Binder swaps against an LpdD-like chaperone-like domain

A serine offers its hydroxyl from an otherwise largely hydrophobic stretch of β-sheet on the target, an LpdD-like chaperone-like domain-containing protein from Eubacteriales. The binder, a helical miniprotein of 94 residues, began with its second and third helices against this sheet. All structures and binding changes here were predicted by computer, and none was measured at the bench.

Target sequence: MEVRGTAVVTGNGIVVHLFGGELPHVGSIVVSQPRPSLQAGGGTSCTSSTLNLVGHKDDELARPVAEMLSRKLNQVVVVVAGVHVDAATAQEIRQLSQHGMGVAKRLLEQITDSG

Starting binder: SNYPTWDDIIKFAKKKAKKAKGVEKKLLELEIKIFEALKKIMDEGDEKAMEELMKAYEEYMEYYAKNFGGDPEEQQEAAADGGMALLQDAMKNN

Backbone model:
């Protein structure tokens, strides 16, 4: 199963849609907000809010993506995930999350190259 | 490429909302508001709909908390096998 993604950059933040399979649904929405890190070394951390719609596990895909993008871009990021995964094993869920992170890294490159 | 449109996502959600009652119906109506804002942003390039999206998202989270007595992060428990998972500690480092 493959994960695909699109992103729209706005003046108020970034919206990412991660999807896979053929069912027209949304399983999870994650909003990540950047915050200055309080730890030595500095940088950007984030705070996330996750909405899981009933019966879905898409947050394991959506949350790491939202947090990575929010920290890297210092922007509010909304990730909307809808991947059709019935009876997936823990290993399959980890593989989907790795694929989703790969998509997110390509989107990040596209966003930062346009600047 | 064969992937869902926002129109299809909204149409499916509206169909579910017509059959639902009470709290479930209201949550589905709030989902539709979120999805309509997403459509404006992603299909129509309407950047002002970002405010609409965040408002609808917050309204959903407030309504959910009012009816189920939880912090929005506790909604992680809706995952199938991990329906009791809570992610609160990861949010306190700010």
């Amino acid at each position: 199963m493959e994960v695909r993604g699109t992103a729209v950059v706005t003046g108020n933040g970034i919206v990412v849609h991660l999807f896979g399979g053929e069912l027209p649904h949304v399983g999870s929405i994650v909003v990540s907000q950047p915050r200055p890190s309080l730890q030595a070394g500095g940088g950007t951390s984030c705070t996330s809010s996750t909405l899981n719609l009933v019966g879905h596990k898409d947050d394991e895909l959506a949350r790491p993506v939202a947090e990575m993008l929010s920290r890297k871009l210092n922007q509010v990021v909304v990730v909307v995930a809808g991947v059709h995964v019935d009876a997936a094993t823990a290993q399959e869920i980890r593989q989907l999350s790795q694929h989703g992170m790969g998509v997110a890294k390509r989107l990040l490159e596209q966003i930062t190259d346009s600047g | 490429s064969n992937y869902p449109t926002w129109d299809d996502i909204i149409k499916f959600a509206k169909k579910k909302a017509k059959k639902a009652k009470g709290v479930e119906k209201k949550l589905l109506e709030l989902e539709i508001k979120i999805f309509e804002a997403l459509k404006k942003i992603m299909d129509e390039g309407d950047e002002k709909a970002m405010e609409e999206l965040m408002k609808a998202y917050e309204e959903y989270m407030e309504y959910y908390a009012k009816n189920f007595g939880g912090d929005p992060e506790e909604q992680q428990e809706a995952a199938a096998d991990g329906g009791m998972a809570l992610l609160q500690d990861a949010m306190k480092n700010n």

1. With Glu51Asp/Tyr57Trp, predicted affinity increased over the starting design. Binder Tyr57 had lain against target Ile29, Val31 and Leu51 and hydrogen-bonded to Ser49. The larger indole kept those partners and reached target Thr50, giving up the bond to the Ser49 backbone. Binder Asp51 hydrogen-bonded to target Asn12, which the glutamate had only grazed. The pose shifted, and this variant became the running best.

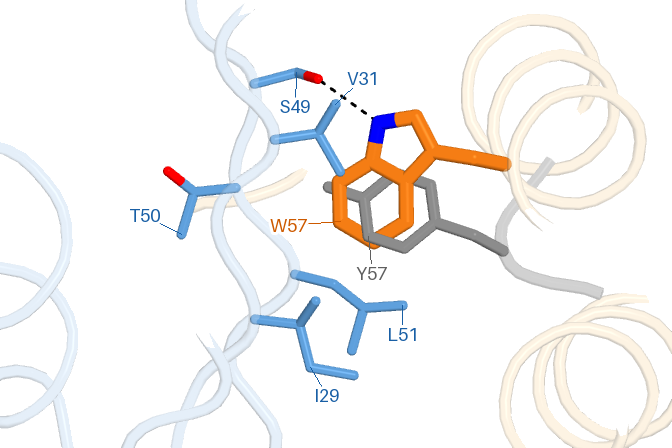
Tyr57Trp beside target Ile29, Val31, Ser49, Thr50 and Leu51, with the old side chain gray, the new one orange and target residues blue. Throughout, dashed lines are the polar contacts of just the one model drawn; only those that persist from model to model count as bonds in the text.

2. Here Met50Ile/Trp57Thr lowered predicted binding sharply. Binder Thr57 retained only target Leu51 from the indole's broad footprint, and Ile50 met target Thr10 in place of Asn12, Gly13 and Val76. The binder adopted a different pose. Both short, β-branched side chains probably lacked the reach of those they replaced.

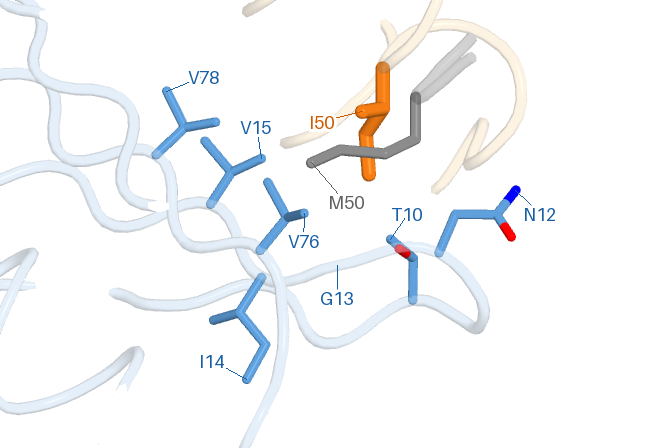
Met50Ile near target Thr10, Asn12, Gly13, Val15 and Val76.

3. If Ile9Leu/Lys15Ile were made, the prediction went, binding would probably be improved. Binder Leu9 kept target Val26 and added target Leu53, while position 15 had no lasting contact before or after. The pose shifted, bringing binder Tyr3 onto target His25 and taking binder Met84 off target Leu53. Leucine's fit was a plausible cause, though the swaps were not separated. Both entered the running best.

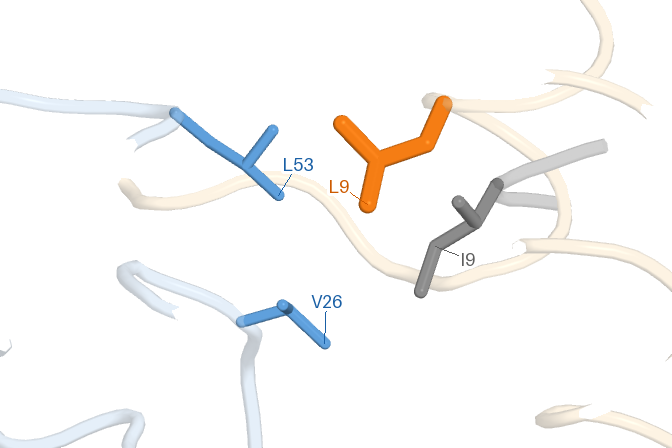
Ile9Leu with target Val26 and Leu53.

4. Following Met42Gln/Leu53Lys, computed affinity fell far below that of the running best. Binder Met42 had rested on target Val15, His17 and Val80, and binder Leu53 on target Val78. The variant could not be placed reliably, so its contacts were unknown. Burying an amide and a charge against valines would presumably be costly.

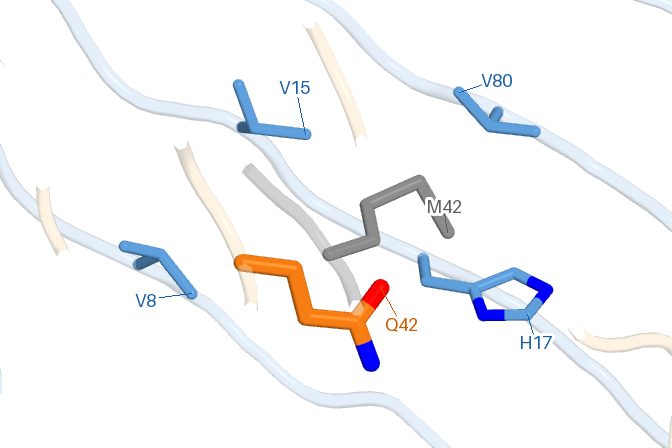
Met42Gln with target Val8, Val15, His17 and Val80.

5. Leu9Tyr/Met54Pro weakened modelled binding greatly. In a different pose, binder Tyr9 hydrogen-bonded to target His17 and lay along Pro24, His25 and Val26, but Pro54 lost the methionine's hold on target Val31 and Val76. Proline lacks a backbone NH and may also have distorted the third helix, so the tyrosine could not be judged alone.

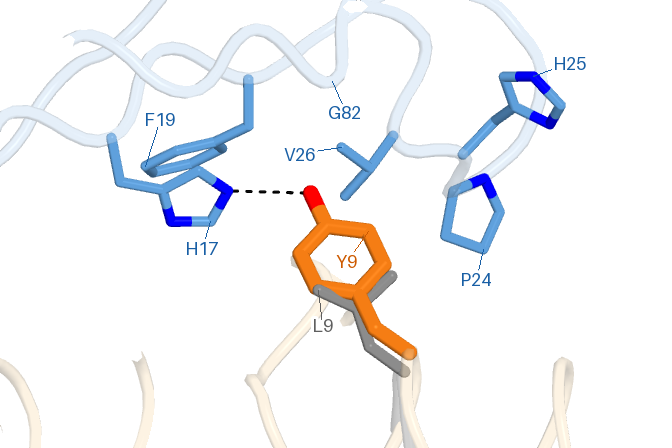
Leu9Tyr near target His17, Pro24, His25 and Val26, with the old binder laid onto the new pose.

6. Glu58Asp/Leu86Met would probably leave binding much as it was, according to the prediction. Either acid at binder position 58 merely brushed target Gln33, and neither residue at 86 engaged the target steadily. A shift brought binder Met50 onto target Val76 and binder Met54 onto Gln33, without evident benefit. Neither swap was kept.

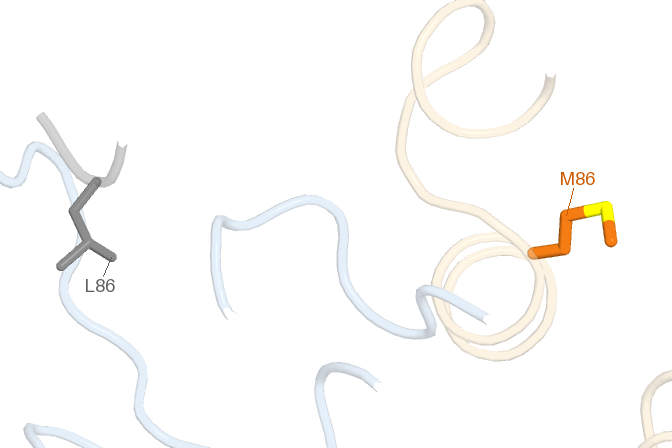
Leu86Met, with the old binder laid onto the new pose and no target residue close enough to draw.

7. After Pro4His/Ile41Leu, predicted affinity was maintained. Binder His4 only skimmed target Pro24, His25 and Val26, losing the proline's backbone hydrogen bond to Val26. Binder Leu41 held target Val15 but released Val8. These edge contacts seemed dispensable, and the running best stood.

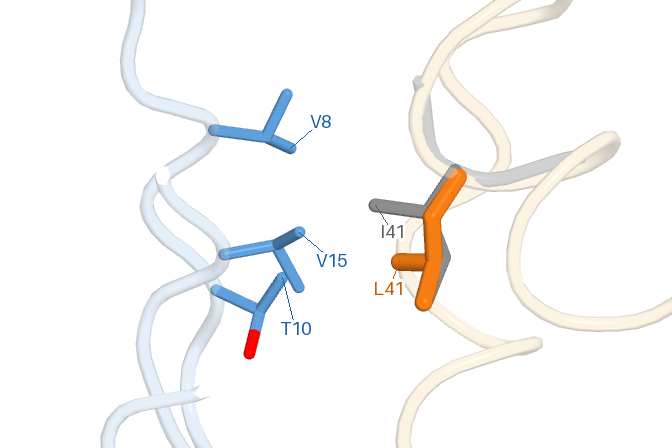
Ile41Leu with target Val8, Thr10 and Val15.

8. Here Pro4Ile/Glu47Lys raised predicted binding. Binder Glu47 had lain against target Thr10, whereas the lysine stretched along Val8, Val9 and Thr10 and hydrogen-bonded to the Val9 backbone. Its long aliphatic stem and terminal donor suited an exposed strand. Binder Ile4 lost the backbone bond to target Val26 and just grazed that loop, as His4 had, making lysine the likelier contributor. Both swaps joined the running best.

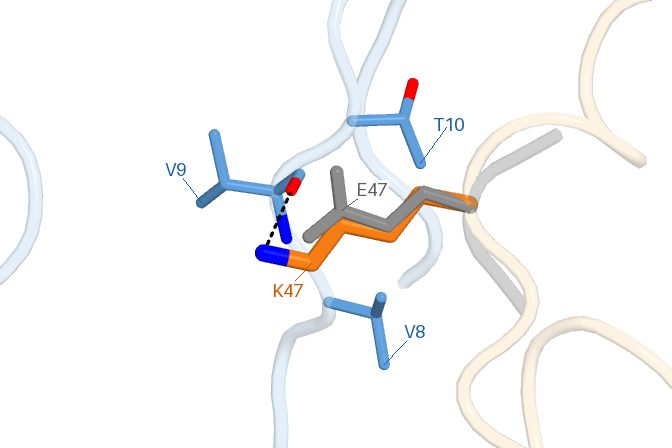
Glu47Lys with target Val8, Val9 and Thr10.

9. If Glu31Met/Ala85Ser were made, binding would be expected to stay about level. Binder Met31 settled against target Leu51, which the glutamate had scarcely reached, and position 85 remained out of steady contact. Binder Met84 also picked up target Val54. The added hydrophobic contact brought no clear return, and the pair was dropped.

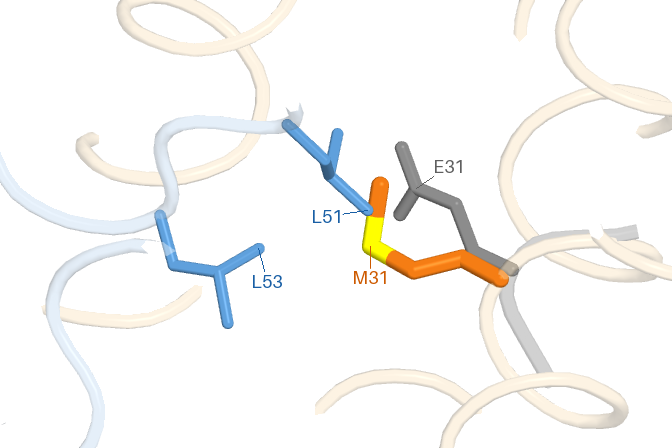
Glu31Met with target Leu51 and Leu53.

10. With Tyr60Phe/Met84Gln, computed affinity matched that of the running best. Binder Phe60 leaned on target Leu51 as the tyrosine had, suggesting that the hydroxyl contributed little. Neither residue at binder position 84 made a persistent contact. These swaps were not retained.

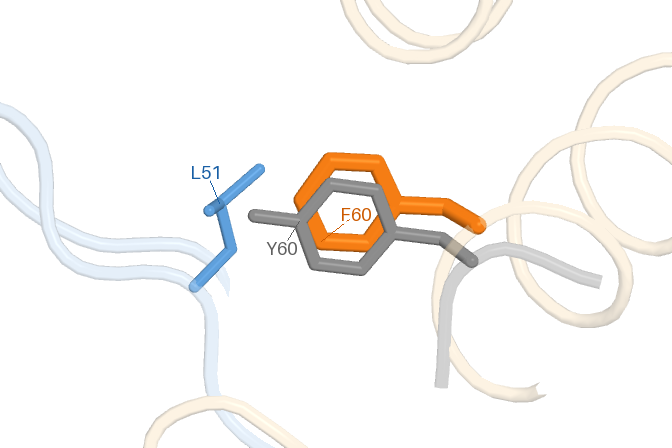
Tyr60Phe with target Leu51.

11. Lys47Glu/Trp57Tyr lowered modelled binding by a wide margin. Both positions had returned to their starting residues. Binder Glu47 kept target Thr10 and bonded to the Gly11 backbone but left Val8 and Val9, while Tyr57 regained the bond to the target Ser49 backbone and lost Thr50. As the pose shifted, binder Met42 traded target Val80 for Val8 and binder Met61 left Ser49. Broad coverage apparently outweighed the recovered hydrogen bonds, though the loss could not be divided between the swaps.

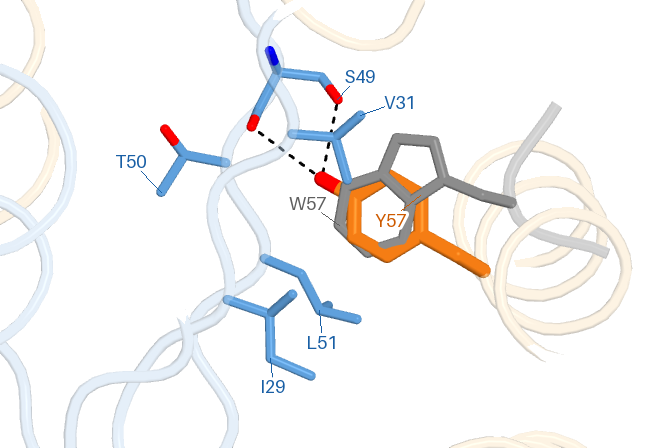
Trp57Tyr with target Ile29, Val31, Ser49, Thr50 and Leu51.

12. Were Met50Val/Ala80Leu made, predicted binding would probably be compromised. Binder Val50 still met target Thr10 and Asn12 but no longer Gly13, and Leu80 lacked even the alanine's light touch on target Asn52 and Leu53. As with isoleucine earlier, a β-branched residue seemed a poor substitute for methionine lying over the glycine, but again a second swap clouded the inference.

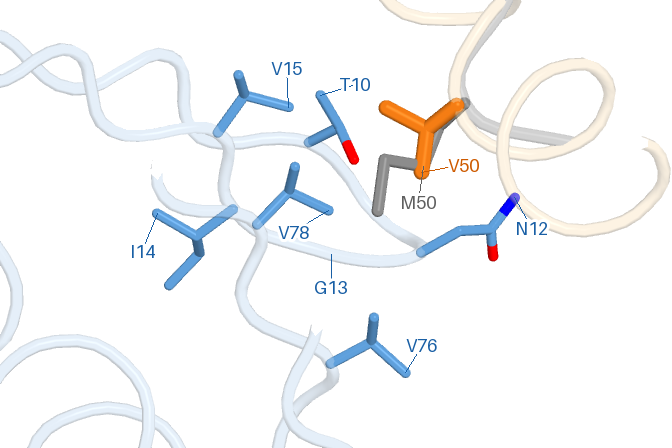
Met50Val near target Thr10, Asn12, Gly13, Val15 and Val76.

13. Following Glu31Asn/Ile34Arg, predicted affinity decreased steeply. Binder Asn31 grazed target Leu51 as the glutamate had, and Arg34 brushed it too, where isoleucine had brushed target Ile29. The larger changes lay elsewhere: binder Leu38 came off target Val80, and binder Trp57 off Thr50 and Leu51, although Ile4 gained a backbone bond to target Val26. A bulky charge beside the hydrophobic patch may have unseated these neighbours.

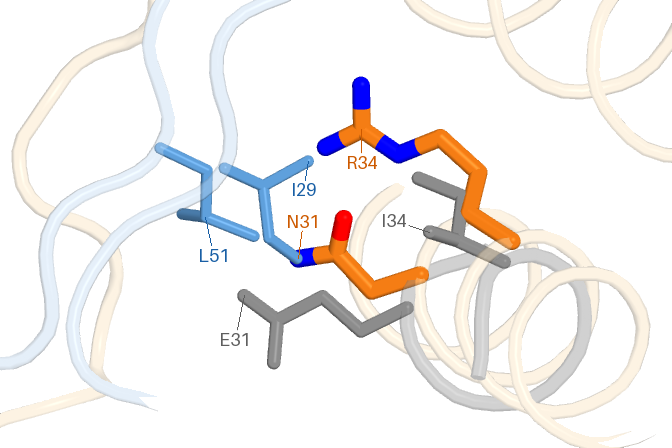
Glu31Asn/Ile34Arg with target Ile29 and Leu51.

14. Here Asp51Glu/Met84Leu kept computed binding steady. Binder Glu51 hydrogen-bonded to target Asn12 just as aspartate had, and Leu84 only skirted the target loop from Asn52 to Gly55. Since either acid seemed to serve, the first variant's gain more likely came from tryptophan. The running best was unchanged.

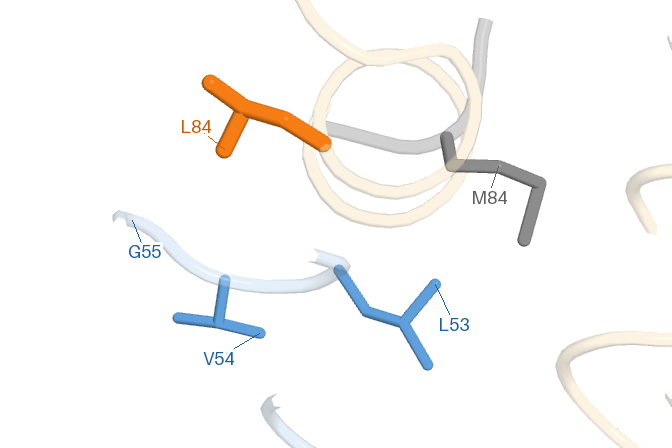
Met84Leu near target Leu53, Val54 and Gly55, with the old binder laid onto the new pose.

15. Leu53Lys/Pro72Phe would probably impair binding severely, by the prediction. Binder Leu53 had covered target Val78, while Pro72 had hardly reached target Thr50. No trustworthy placement emerged. Lysine at binder position 53 had now given this result with two different partners, implicating a charge forced against the valine.

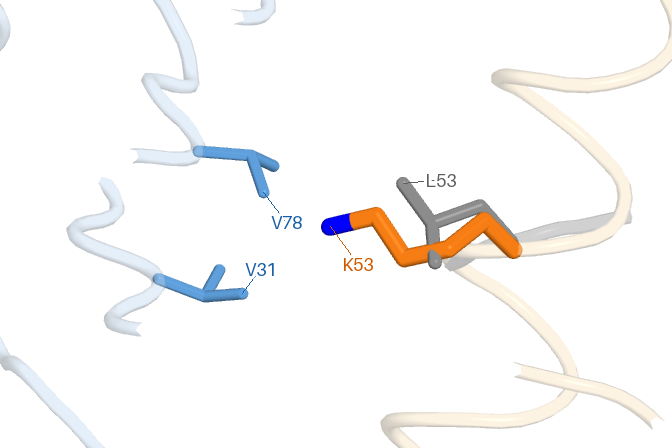
Leu53Lys with target Val31 and Val78, with the variant laid onto the earlier design's pose.

16. With Glu73Asp/Gln88Leu, modelled affinity held at the level of the running best. Binder Asp73 preserved the salt bridge to target Arg63, and the shorter chain withdrew from both Thr50 and the like-charged Asp59. Binder Leu88 gained target Val54, where glutamine had made no lasting contact. Gains and losses may have cancelled, and neither swap was kept.

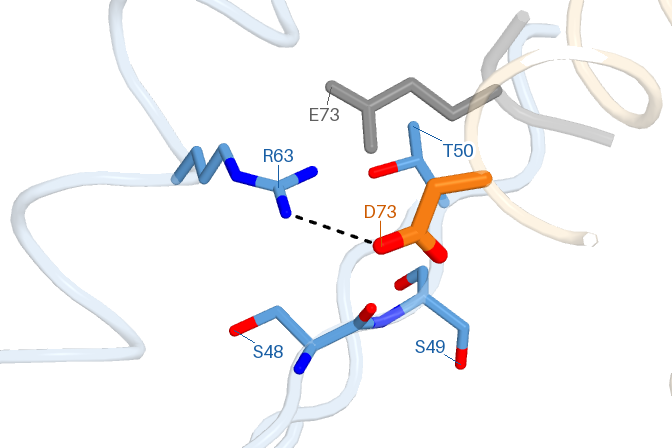
Glu73Asp with target Ser48, Ser49, Thr50 and Arg63.

The best design overall was variant 8, carrying Pro4Ile/Ile9Leu/Lys15Ile/Glu47Lys/Glu51Asp/Tyr57Trp. It was predicted to bind far better than the start, with a confidently modelled interface.

Final binder: SNYITWDDLIKFAKIKAKKAKGVEKKLLELEIKIFEALKKIMDEGDKKAMDELMKAWEEYMEYYAKNFGGDPEEQQEAAADGGMALLQDAMKNN

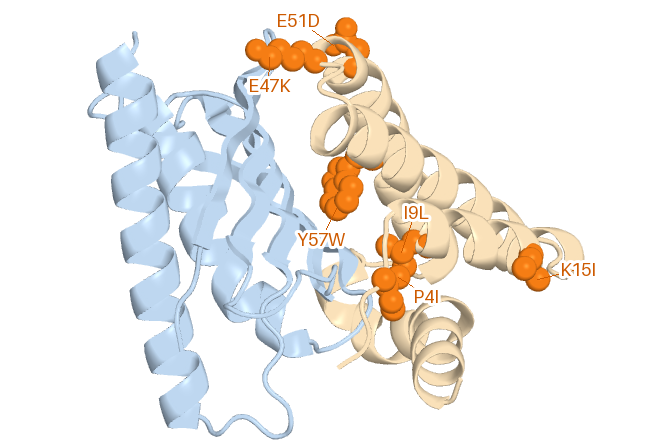
The final complex, with the target pale blue, the binder pale orange and side chains that differ from the start as orange spheres.

The predictions favored broad hydrophobic coverage of the target's sheet, with polar groups at its margins. On the binder, that meant tryptophan at 57 spanning target Ile29, Val31 and Ser49 through Leu51, leucine at 53 over target Val78, and flexible methionines at 42, 50 and 54 over the valines and Gly13. Binder Leu9 against target Val26 and Lys47 along target Val8 through Thr10 extended the footprint. Either acid served at binder position 51, facing target Asn12, and at 73, facing target Arg63, while tyrosine or phenylalanine served at 60. Since swaps always came in pairs, these assignments remained inferences. The predictions argued most clearly against lysine at binder position 53, and more tentatively against arginine at 34, glutamine at 42, proline at 54, β-branched residues at 50 and smaller side chains at 57.